# Side-chain swaps in a minibinder against a cyanobacterial S4 domain

The target is an RNA-binding S4 domain-containing protein from Cyanophyceae, possibly just one domain of it. The binder has 90 residues.

Target sequence: MTPQDNSEKILPKTVPDTSQDSSIKLDQFLKWAGAVQTGGEAKLLIQSGEVKVNGKMETRRGRKLLEGDRISVMGERFIVKLAELKSET

Starting binder: SEEEVKRRNEALFKIKARWLLRAGEISARVYEELIRAIERHSGERELRRFLRGVLRDLEEIYRRLRSPRDRRGVEKLIRYVRRALREAAQ

The two are predicted to dock like this:
């Protein structure tokens, strides 16, 4: 058993974004990952050319991300893991 | 405009500093010093003067630091500011 059981935590606001179409927008991902605090900061970061998706610079804040997409932000790397936002199967 | 570019750079430097803190590359105390150093120059409207002033203050912070981790983290922000200054020299 992994250290994180799936029922003990309250996850009130993580489900709606991932259940709709199995994607998340780039600006929302940056907020959820903690890279920025607000949508305005996300927009600034993306439009300034500091973000790459799968190795390509992305300037559209509404870029849809899929499971496994690679995000580079100011030289740091993330992997999109939509399944980690789900608490039920 | 030059002032708009300056405001964008200021915001990006603050975001970079917050990133370093969240990644554990600098302490909270150093993070607060970096933010204050950037904000000291918020009133400067000329891009190059802003960048040079921030850079000078960051280099002074770096010189005073003893923690190798904090020094490496601050150096990353310094390099980021230096790149912005090189781009502004066009």
């Amino acid at each position: 058993m992994t250290p994180q059981d799936n029922s003990e935590k309250i996850l009130p606001k993580t489900v709606p974004d991932t259940s709709q179409d199995s994607s998340i927008k780039l600006d929302q991902f940056l907020k959820w990952a903690g890279a920025v605090q607000t949508g305005g900061e996300a927009k600034l970061l993306i439009q300034s050319g500091e973000v790459k998706v799968n190795g390509k610079m992305e300037t559209r804040r509404g870029r849809k991300l899929l499971e496994g997409d690679r995000i580079s932000v100011m030289g740091e790397r993330f992997i999109v893991k939509l399944a980690e936002l789900k608490s039920e199967t | 405009s030059e002032e708009e570019v300056k405001r964008r750079n200021e915001a990006l430097f603050k975001i970079k500093a917050r990133w370093l803190l969240r990644a554990g590359e600098i302490s909270a105390r150093v993070y607060e010093e970096l933010i204050r150093a950037i904000e000291r120059h918020s009133g400067e409207r000329e891009l190059r003067r802003f960048l040079r002033g921030v850079l000078r203050d960051l280099e002074e912070i770096y010189r005073r630091l003893r923690s190798p981790r904090d020094r490496r983290g601050v150096e990353k922000l310094i390099r980021y500011v230096r790149r912005a200054l090189r781009e502004a020299a066009q």

The target site combines helical residues (E41, L44, L45, S48), strand residues (V73, E76, F78) and loop residues (G34 to Q37, E50, M74, G75). The binder meets it mainly through helix 1, with Y80 reaching over from helix 4.

All structures and binding outcomes here are predicted, not measured. Each mutant is built on and compared with the baseline, meaning the best design so far.

## 1. L12W

Binder L12, on helix 1, packs against target L44, L45 and S48. In the L12W mutant, the predicted interaction is weakened. No reliable pose emerges, and the indole may simply be too bulky here.

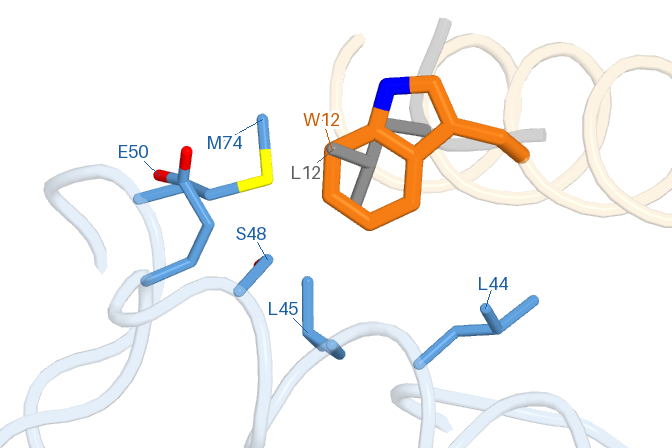
L12W near target L44, L45 and S48, with the old side chain gray, the new one orange and target residues blue. Each close-up shows one of several predicted models, with close polar atoms joined by dashes; the text follows the consensus of the predictions, so the two can differ.

## 2. I15L

Binder I15, one turn along, rests on target E41 and M74. I15L: no real change in predicted binding. Leucine only grazes target A35, V36, E41, L45 and M74, but its similar size and hydrophobicity probably suffice. I15 stays.

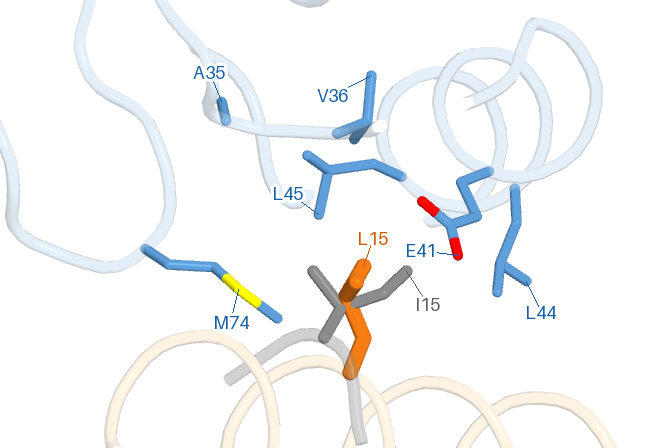
I15L among target V36, E41, L45 and M74.

## 3. L12S

This swap puts serine where binder L12 meets target L44, L45 and S48. When L12S is modeled, the complex is destabilized. The pose becomes uncertain, plausibly because a small polar group cannot cover two target leucines.

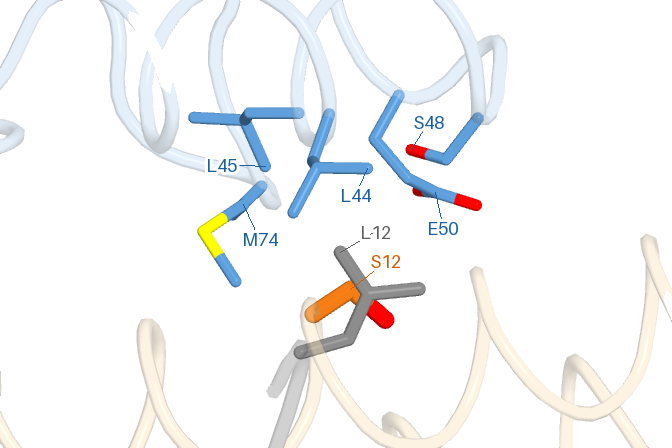
L12S beside target L44, L45 and S48.

## 4. R22K

Binder R22, on helix 1, touches target G34 and hydrogen-bonds to its backbone. Computationally, the R22K mutant binds comparably to the baseline. Lysine makes no lasting contact, suggesting that the hydrogen bond contributes little.

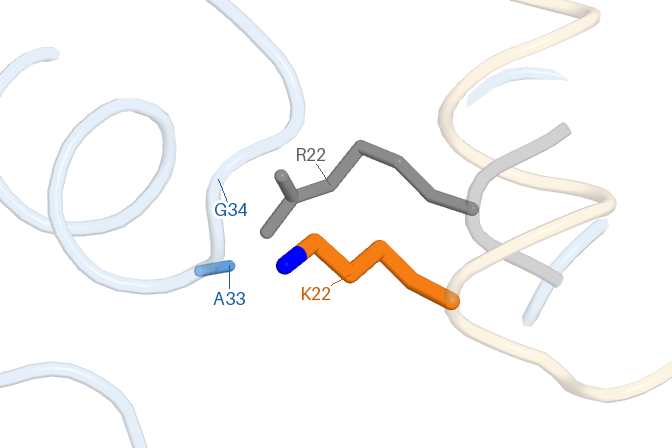
R22K near target A33 and G34.

## 5. R22N

Asparagine now replaces the same arginine, the backbone partner of target G34. Set against the baseline, R22N is predicted to be an equivalent binder. The amide keeps the hydrogen bond, and binder K76 gains a salt bridge with target E76. Position 22 apparently needs no charge, though R22 stays.

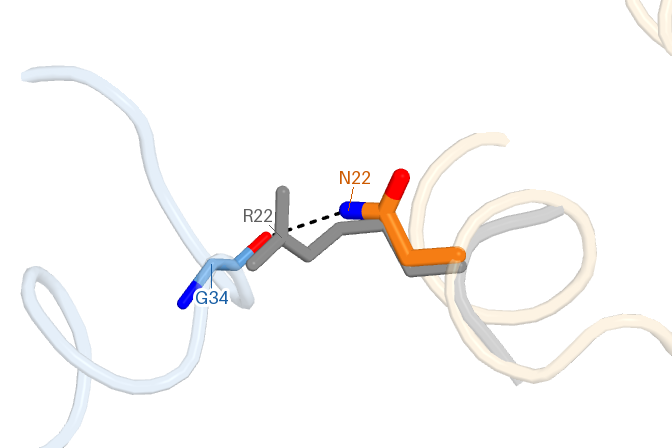
R22N by target G34, with the old binder laid onto the new pose.

## 6. R18L

Binder R18, on helix 1, lies against target Q37 and forms a salt bridge with E41. The short version for R18L: likely worse binding in the model. There is no dependable pose. Leucine cannot pair with a carboxylate, so the lost salt bridge is a reasonable suspect.

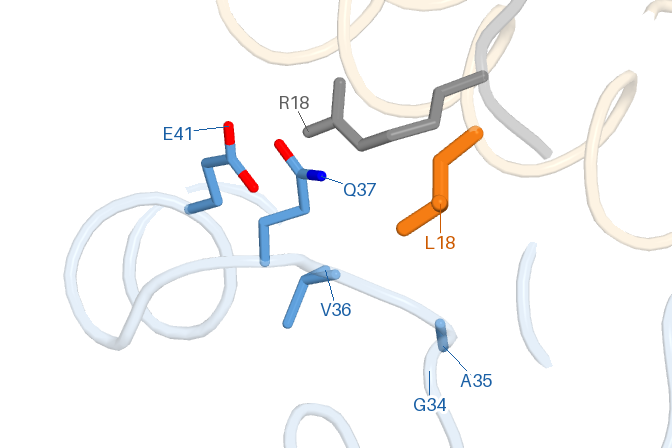
R18L next to target Q37 and E41.

## 7. I15R

Arginine replaces binder I15, which contacts target E41 and M74. In the I15R mutant, the predicted interaction is greatly weakened, and no convincing pose is found. Although E41 is nearby, the surroundings are largely nonpolar. Since leucine is tolerated, burying a long, charged side chain is probably the trouble.

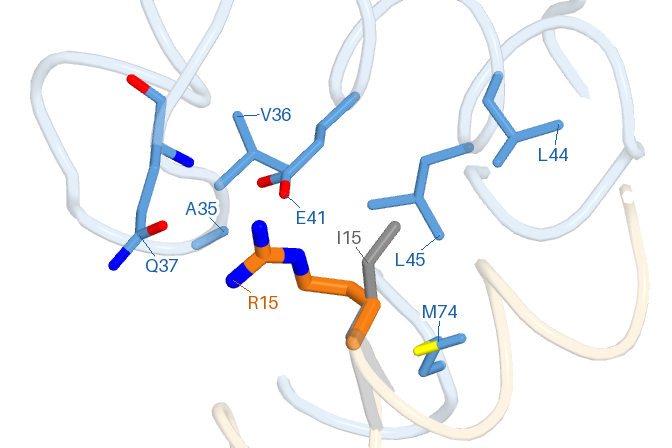
I15R near target E41, L45 and M74, with the mutant laid onto the earlier design's pose.

## 8. E60R

Binder E60, on helix 3, has no steady contact with the target. E60R: essentially unchanged predicted binding. Arginine makes none either, so the charge reversal is presumably too remote to matter.

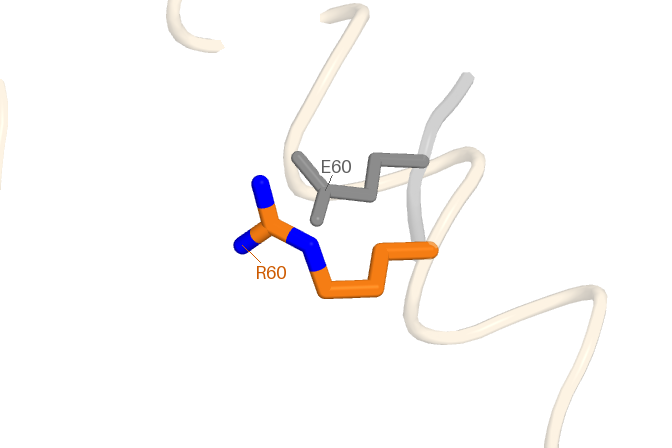
E60R, with no target residue close enough to be drawn.

## 9. A11G

Binder A11, on helix 1, just brushes target L44. When A11G is modeled, the complex is about as stable as before. Glycine brushes L44 too, while binder I15 picks up target V36 and binder R22 loses its hydrogen bond to G34. The methyl group seems dispensable, but the baseline keeps it.

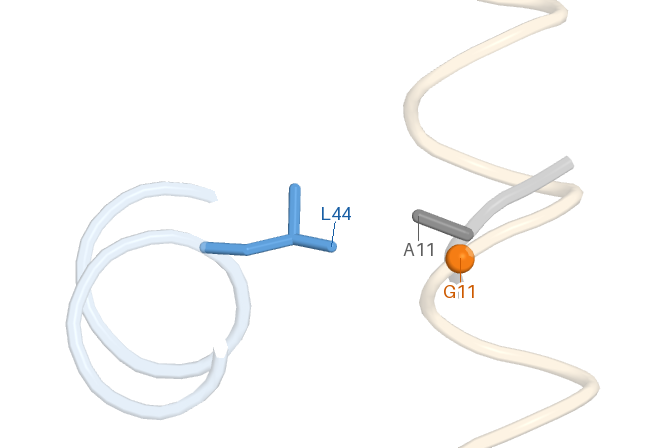
A11G beside target L44.

## 10. W19F

Binder W19, on helix 1, packs against target A35, E76 and F78. Computationally, the W19F mutant binds more favorably than the baseline, and it takes over that role.

Phenylalanine keeps A35 and E76 and exchanges F78 for L45, V73 and M74. Binder I15 also gains target L45, while binder R22 stops resting on G34. The smaller ring probably settles into this hydrophobic patch more easily than the indole.

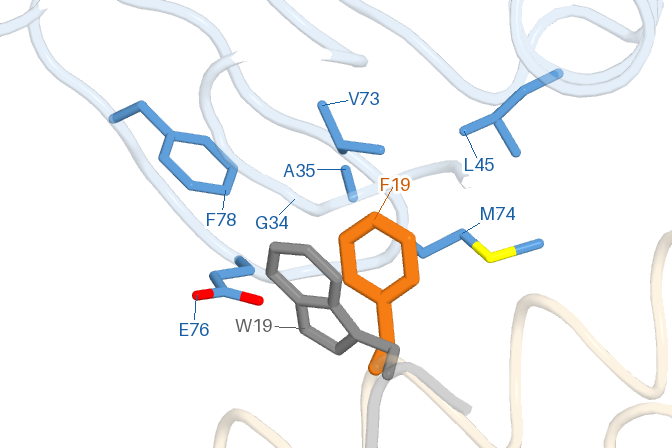
W19F among target A35, L45, V73, M74, E76 and F78.

## 11. Y80V

Binder Y80, on helix 4, hydrogen-bonds to target E50 and packs against E50 and M74. Set against the W19F baseline, Y80V is predicted to be a weaker binder. Valine holds no steady contact, likely because it lacks both the reach and the hydroxyl.

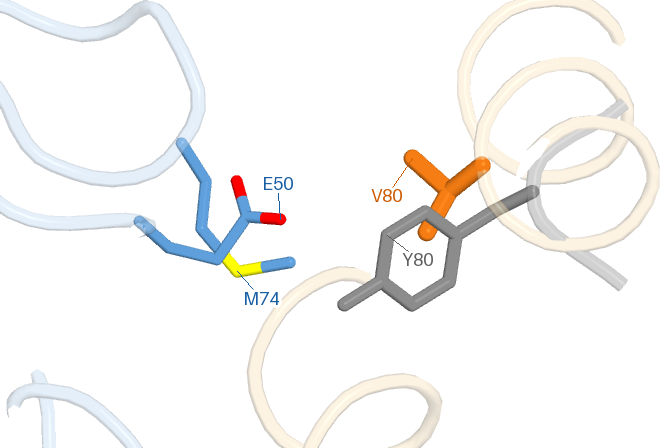
Y80V near target E50 and M74.

## 12. R8Y

Binder R8, early in helix 1, leans on target L44. The short version for R8Y: likely much worse binding in the model. No trustworthy pose remains to explain why, though a rigid ring may fit poorly where a flexible chain can bend aside.

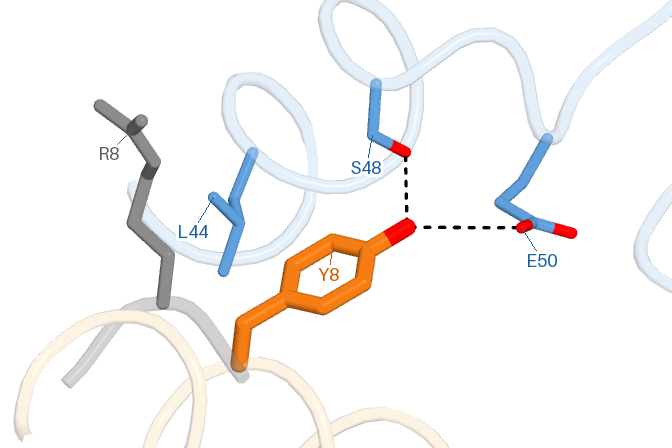
R8Y by target L44, S48 and E50.

## 13. F19M

Binder F19 contacts target A35, L45, V73, M74 and E76. In the F19M mutant, the predicted interaction is preserved. Methionine keeps all but L45, while binder L12 gains target M74 and binder R22 rests on G34 again. Hydrophobic fit seems to matter more than aromaticity. F19 stays.

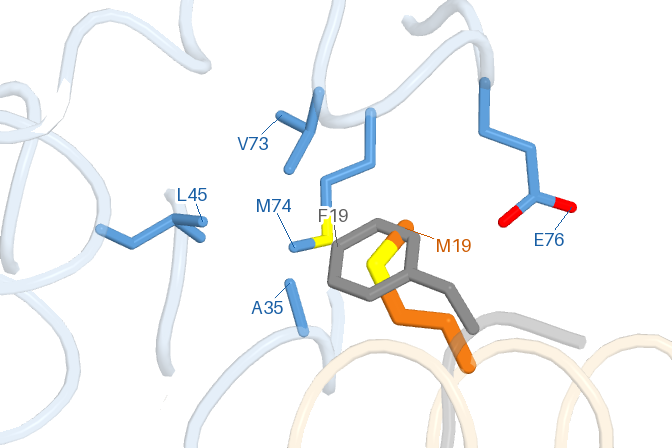
F19M among target A35, L45, V73, M74 and E76.

## 14. Y80W

Tryptophan replaces binder Y80, which touches target M74 and hydrogen-bonds to E50. Y80W: a worse binder, by prediction. The indole keeps only M74. Binder K16 gains a salt bridge with E50, but binder I15 loses target M74. Valine and tryptophan both give up contact with E50, so tyrosine's fit against that glutamate probably matters.

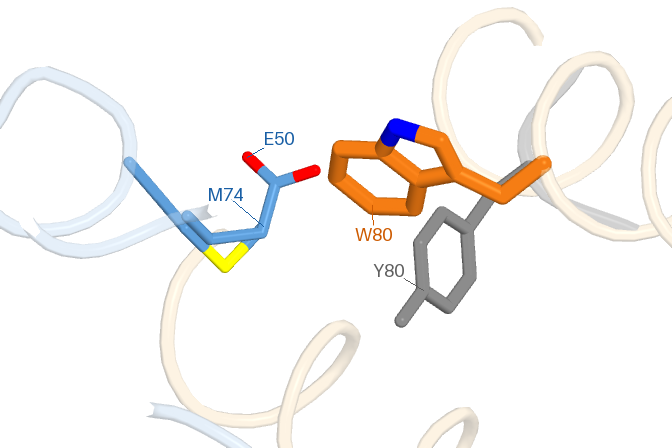
Y80W near target E50 and M74, with the old binder laid onto the new pose.

## 15. R8T

Threonine goes in where binder R8 lies against target L44. When R8T is modeled, the complex is largely unaffected. Threonine only skims L44 and S48, so neither arginine's charge nor its packing looks essential. That fits the idea that tyrosine's trouble is its rigid bulk. R8 stays.

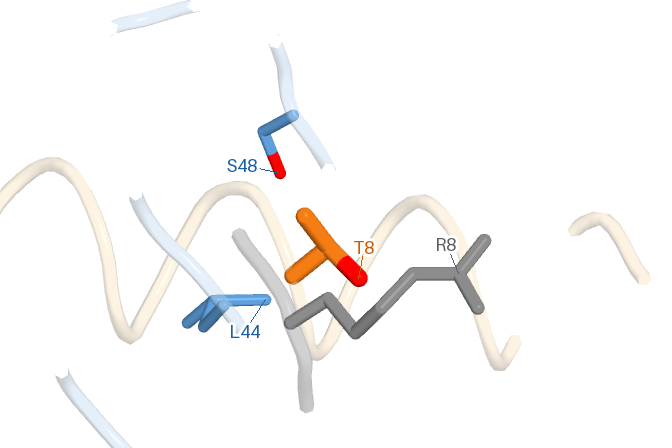
R8T beside target L44 and S48.

## 16. L12R

Binder L12 still covers target L44, L45 and S48, and this swap makes it arginine. Computationally, the L12R mutant binds less favorably than the baseline. Arginine keeps L44 and forms a salt bridge with target E50, but loses L45 and S48. The ion pair apparently cannot repay the lost packing.

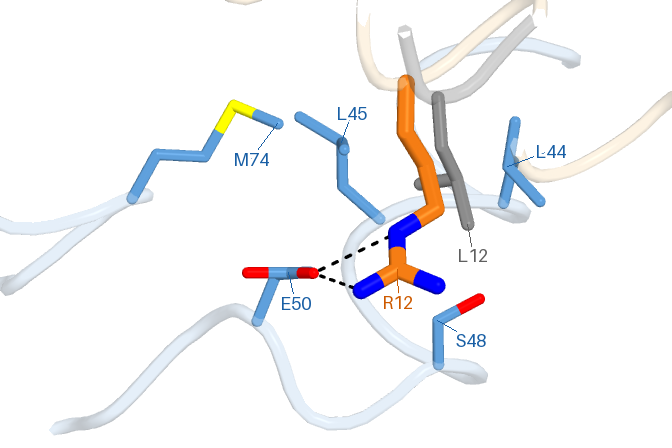
L12R among target L44, L45, S48 and E50.

## 17. L12A

Alanine trims binder L12, the partner of target L44, L45 and S48, to a methyl group. Set against the baseline, L12A is predicted to be a far weaker binder. It has no reliable pose. Alanine is nonpolar and helix-friendly, which points to missing side-chain volume as the cause.

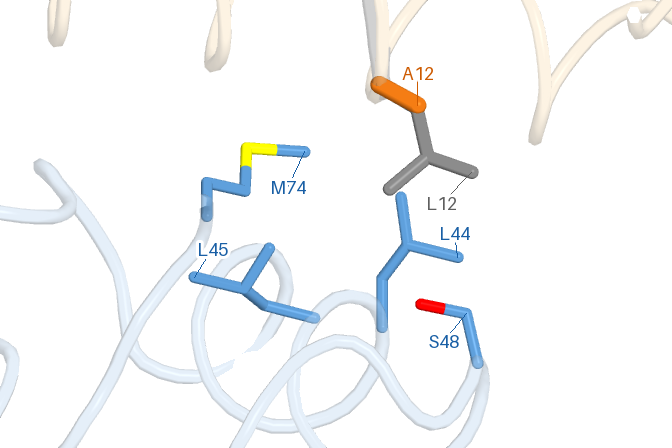
L12A near target L44, L45 and S48, with the mutant laid onto the earlier design's pose.

## 18. L12S

Serine again replaces binder L12 against target L44, L45 and S48, this time with F19 in place. The short version for L12S: likely much worse binding in the model. The pose is again uncertain. Larger, smaller and charged replacements all fall short, suggesting that this spot needs both leucine's size and its hydrophobicity.

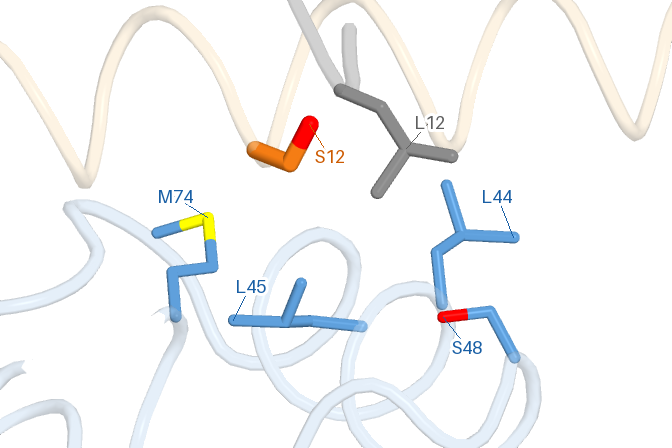
L12S by target L44, L45, S48 and M74.

## 19. K16M

Binder K16, on helix 1, packs against target M74. In the K16M mutant, the predicted interaction is greatly strengthened, and the swap is kept.

Methionine contacts target L45, E50 and M74. Around it, binder L20 gains M74, and binder I15 trades L45 and M74 for L44. An uncharged, flexible chain probably suits the surface of L45 and M74 better than lysine does. The gain comes even though binder Y80 loses its hydrogen bond to E50 and binder E25 sits near the like-charged target E76.

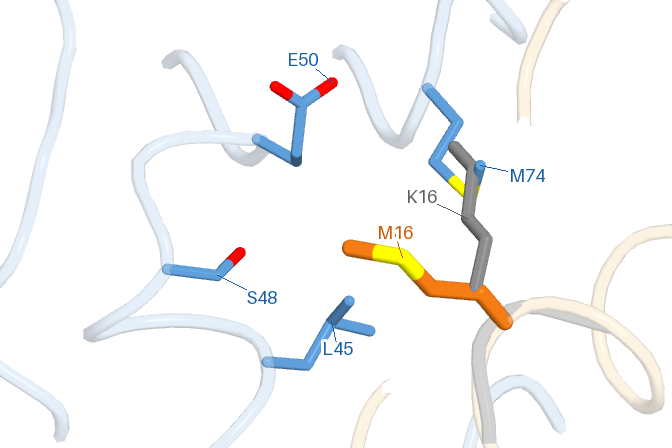
K16M among target L45, S48, E50 and M74, with the old binder laid onto the new pose.

## The resulting design

The best design overall is K16M+W19F, predicted to bind far better than the start, with a confidently modeled interface.

Final binder: SEEEVKRRNEALFKIMARFLLRAGEISARVYEELIRAIERHSGERELRRFLRGVLRDLEEIYRRLRSPRDRRGVEKLIRYVRRALREAAQ

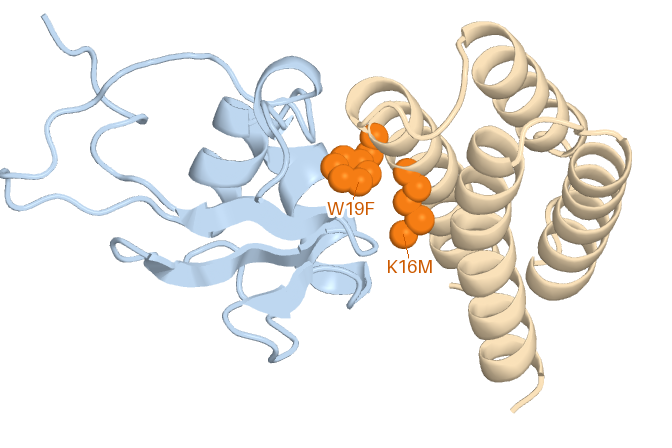
The whole final complex, with the target pale blue, the binder pale orange and the side chains that differ from the start as orange spheres.

## What this target wants

The predictions favor a hydrophobic stripe along binder helix 1. That means leucine at 12 against target L44, L45 and S48, isoleucine or leucine at 15, and methionine at 16 against L45 and M74. Position 19 does best with phenylalanine or methionine, facing A35, V73 and M74.

Around that stripe, they favor R18 paired with target E41, and tyrosine at 80. In the final model Y80 packs on target S48 and E50 without its hydrogen bond, so its shape may count as much as its hydroxyl. Binder R83 forms a salt bridge with E50 and binder K76 bonds to the M74 backbone, though neither is tested by a swap. Binder positions 11, 22 and 60 tolerate the swaps tried, and position 8 accepts threonine.

The predictions argue against shrinking or enlarging L12, putting arginine at 12 or 15, placing tyrosine at 8, or replacing R18 with leucine. They also disfavor valine or tryptophan at 80, and a return to lysine at 16 or tryptophan at 19.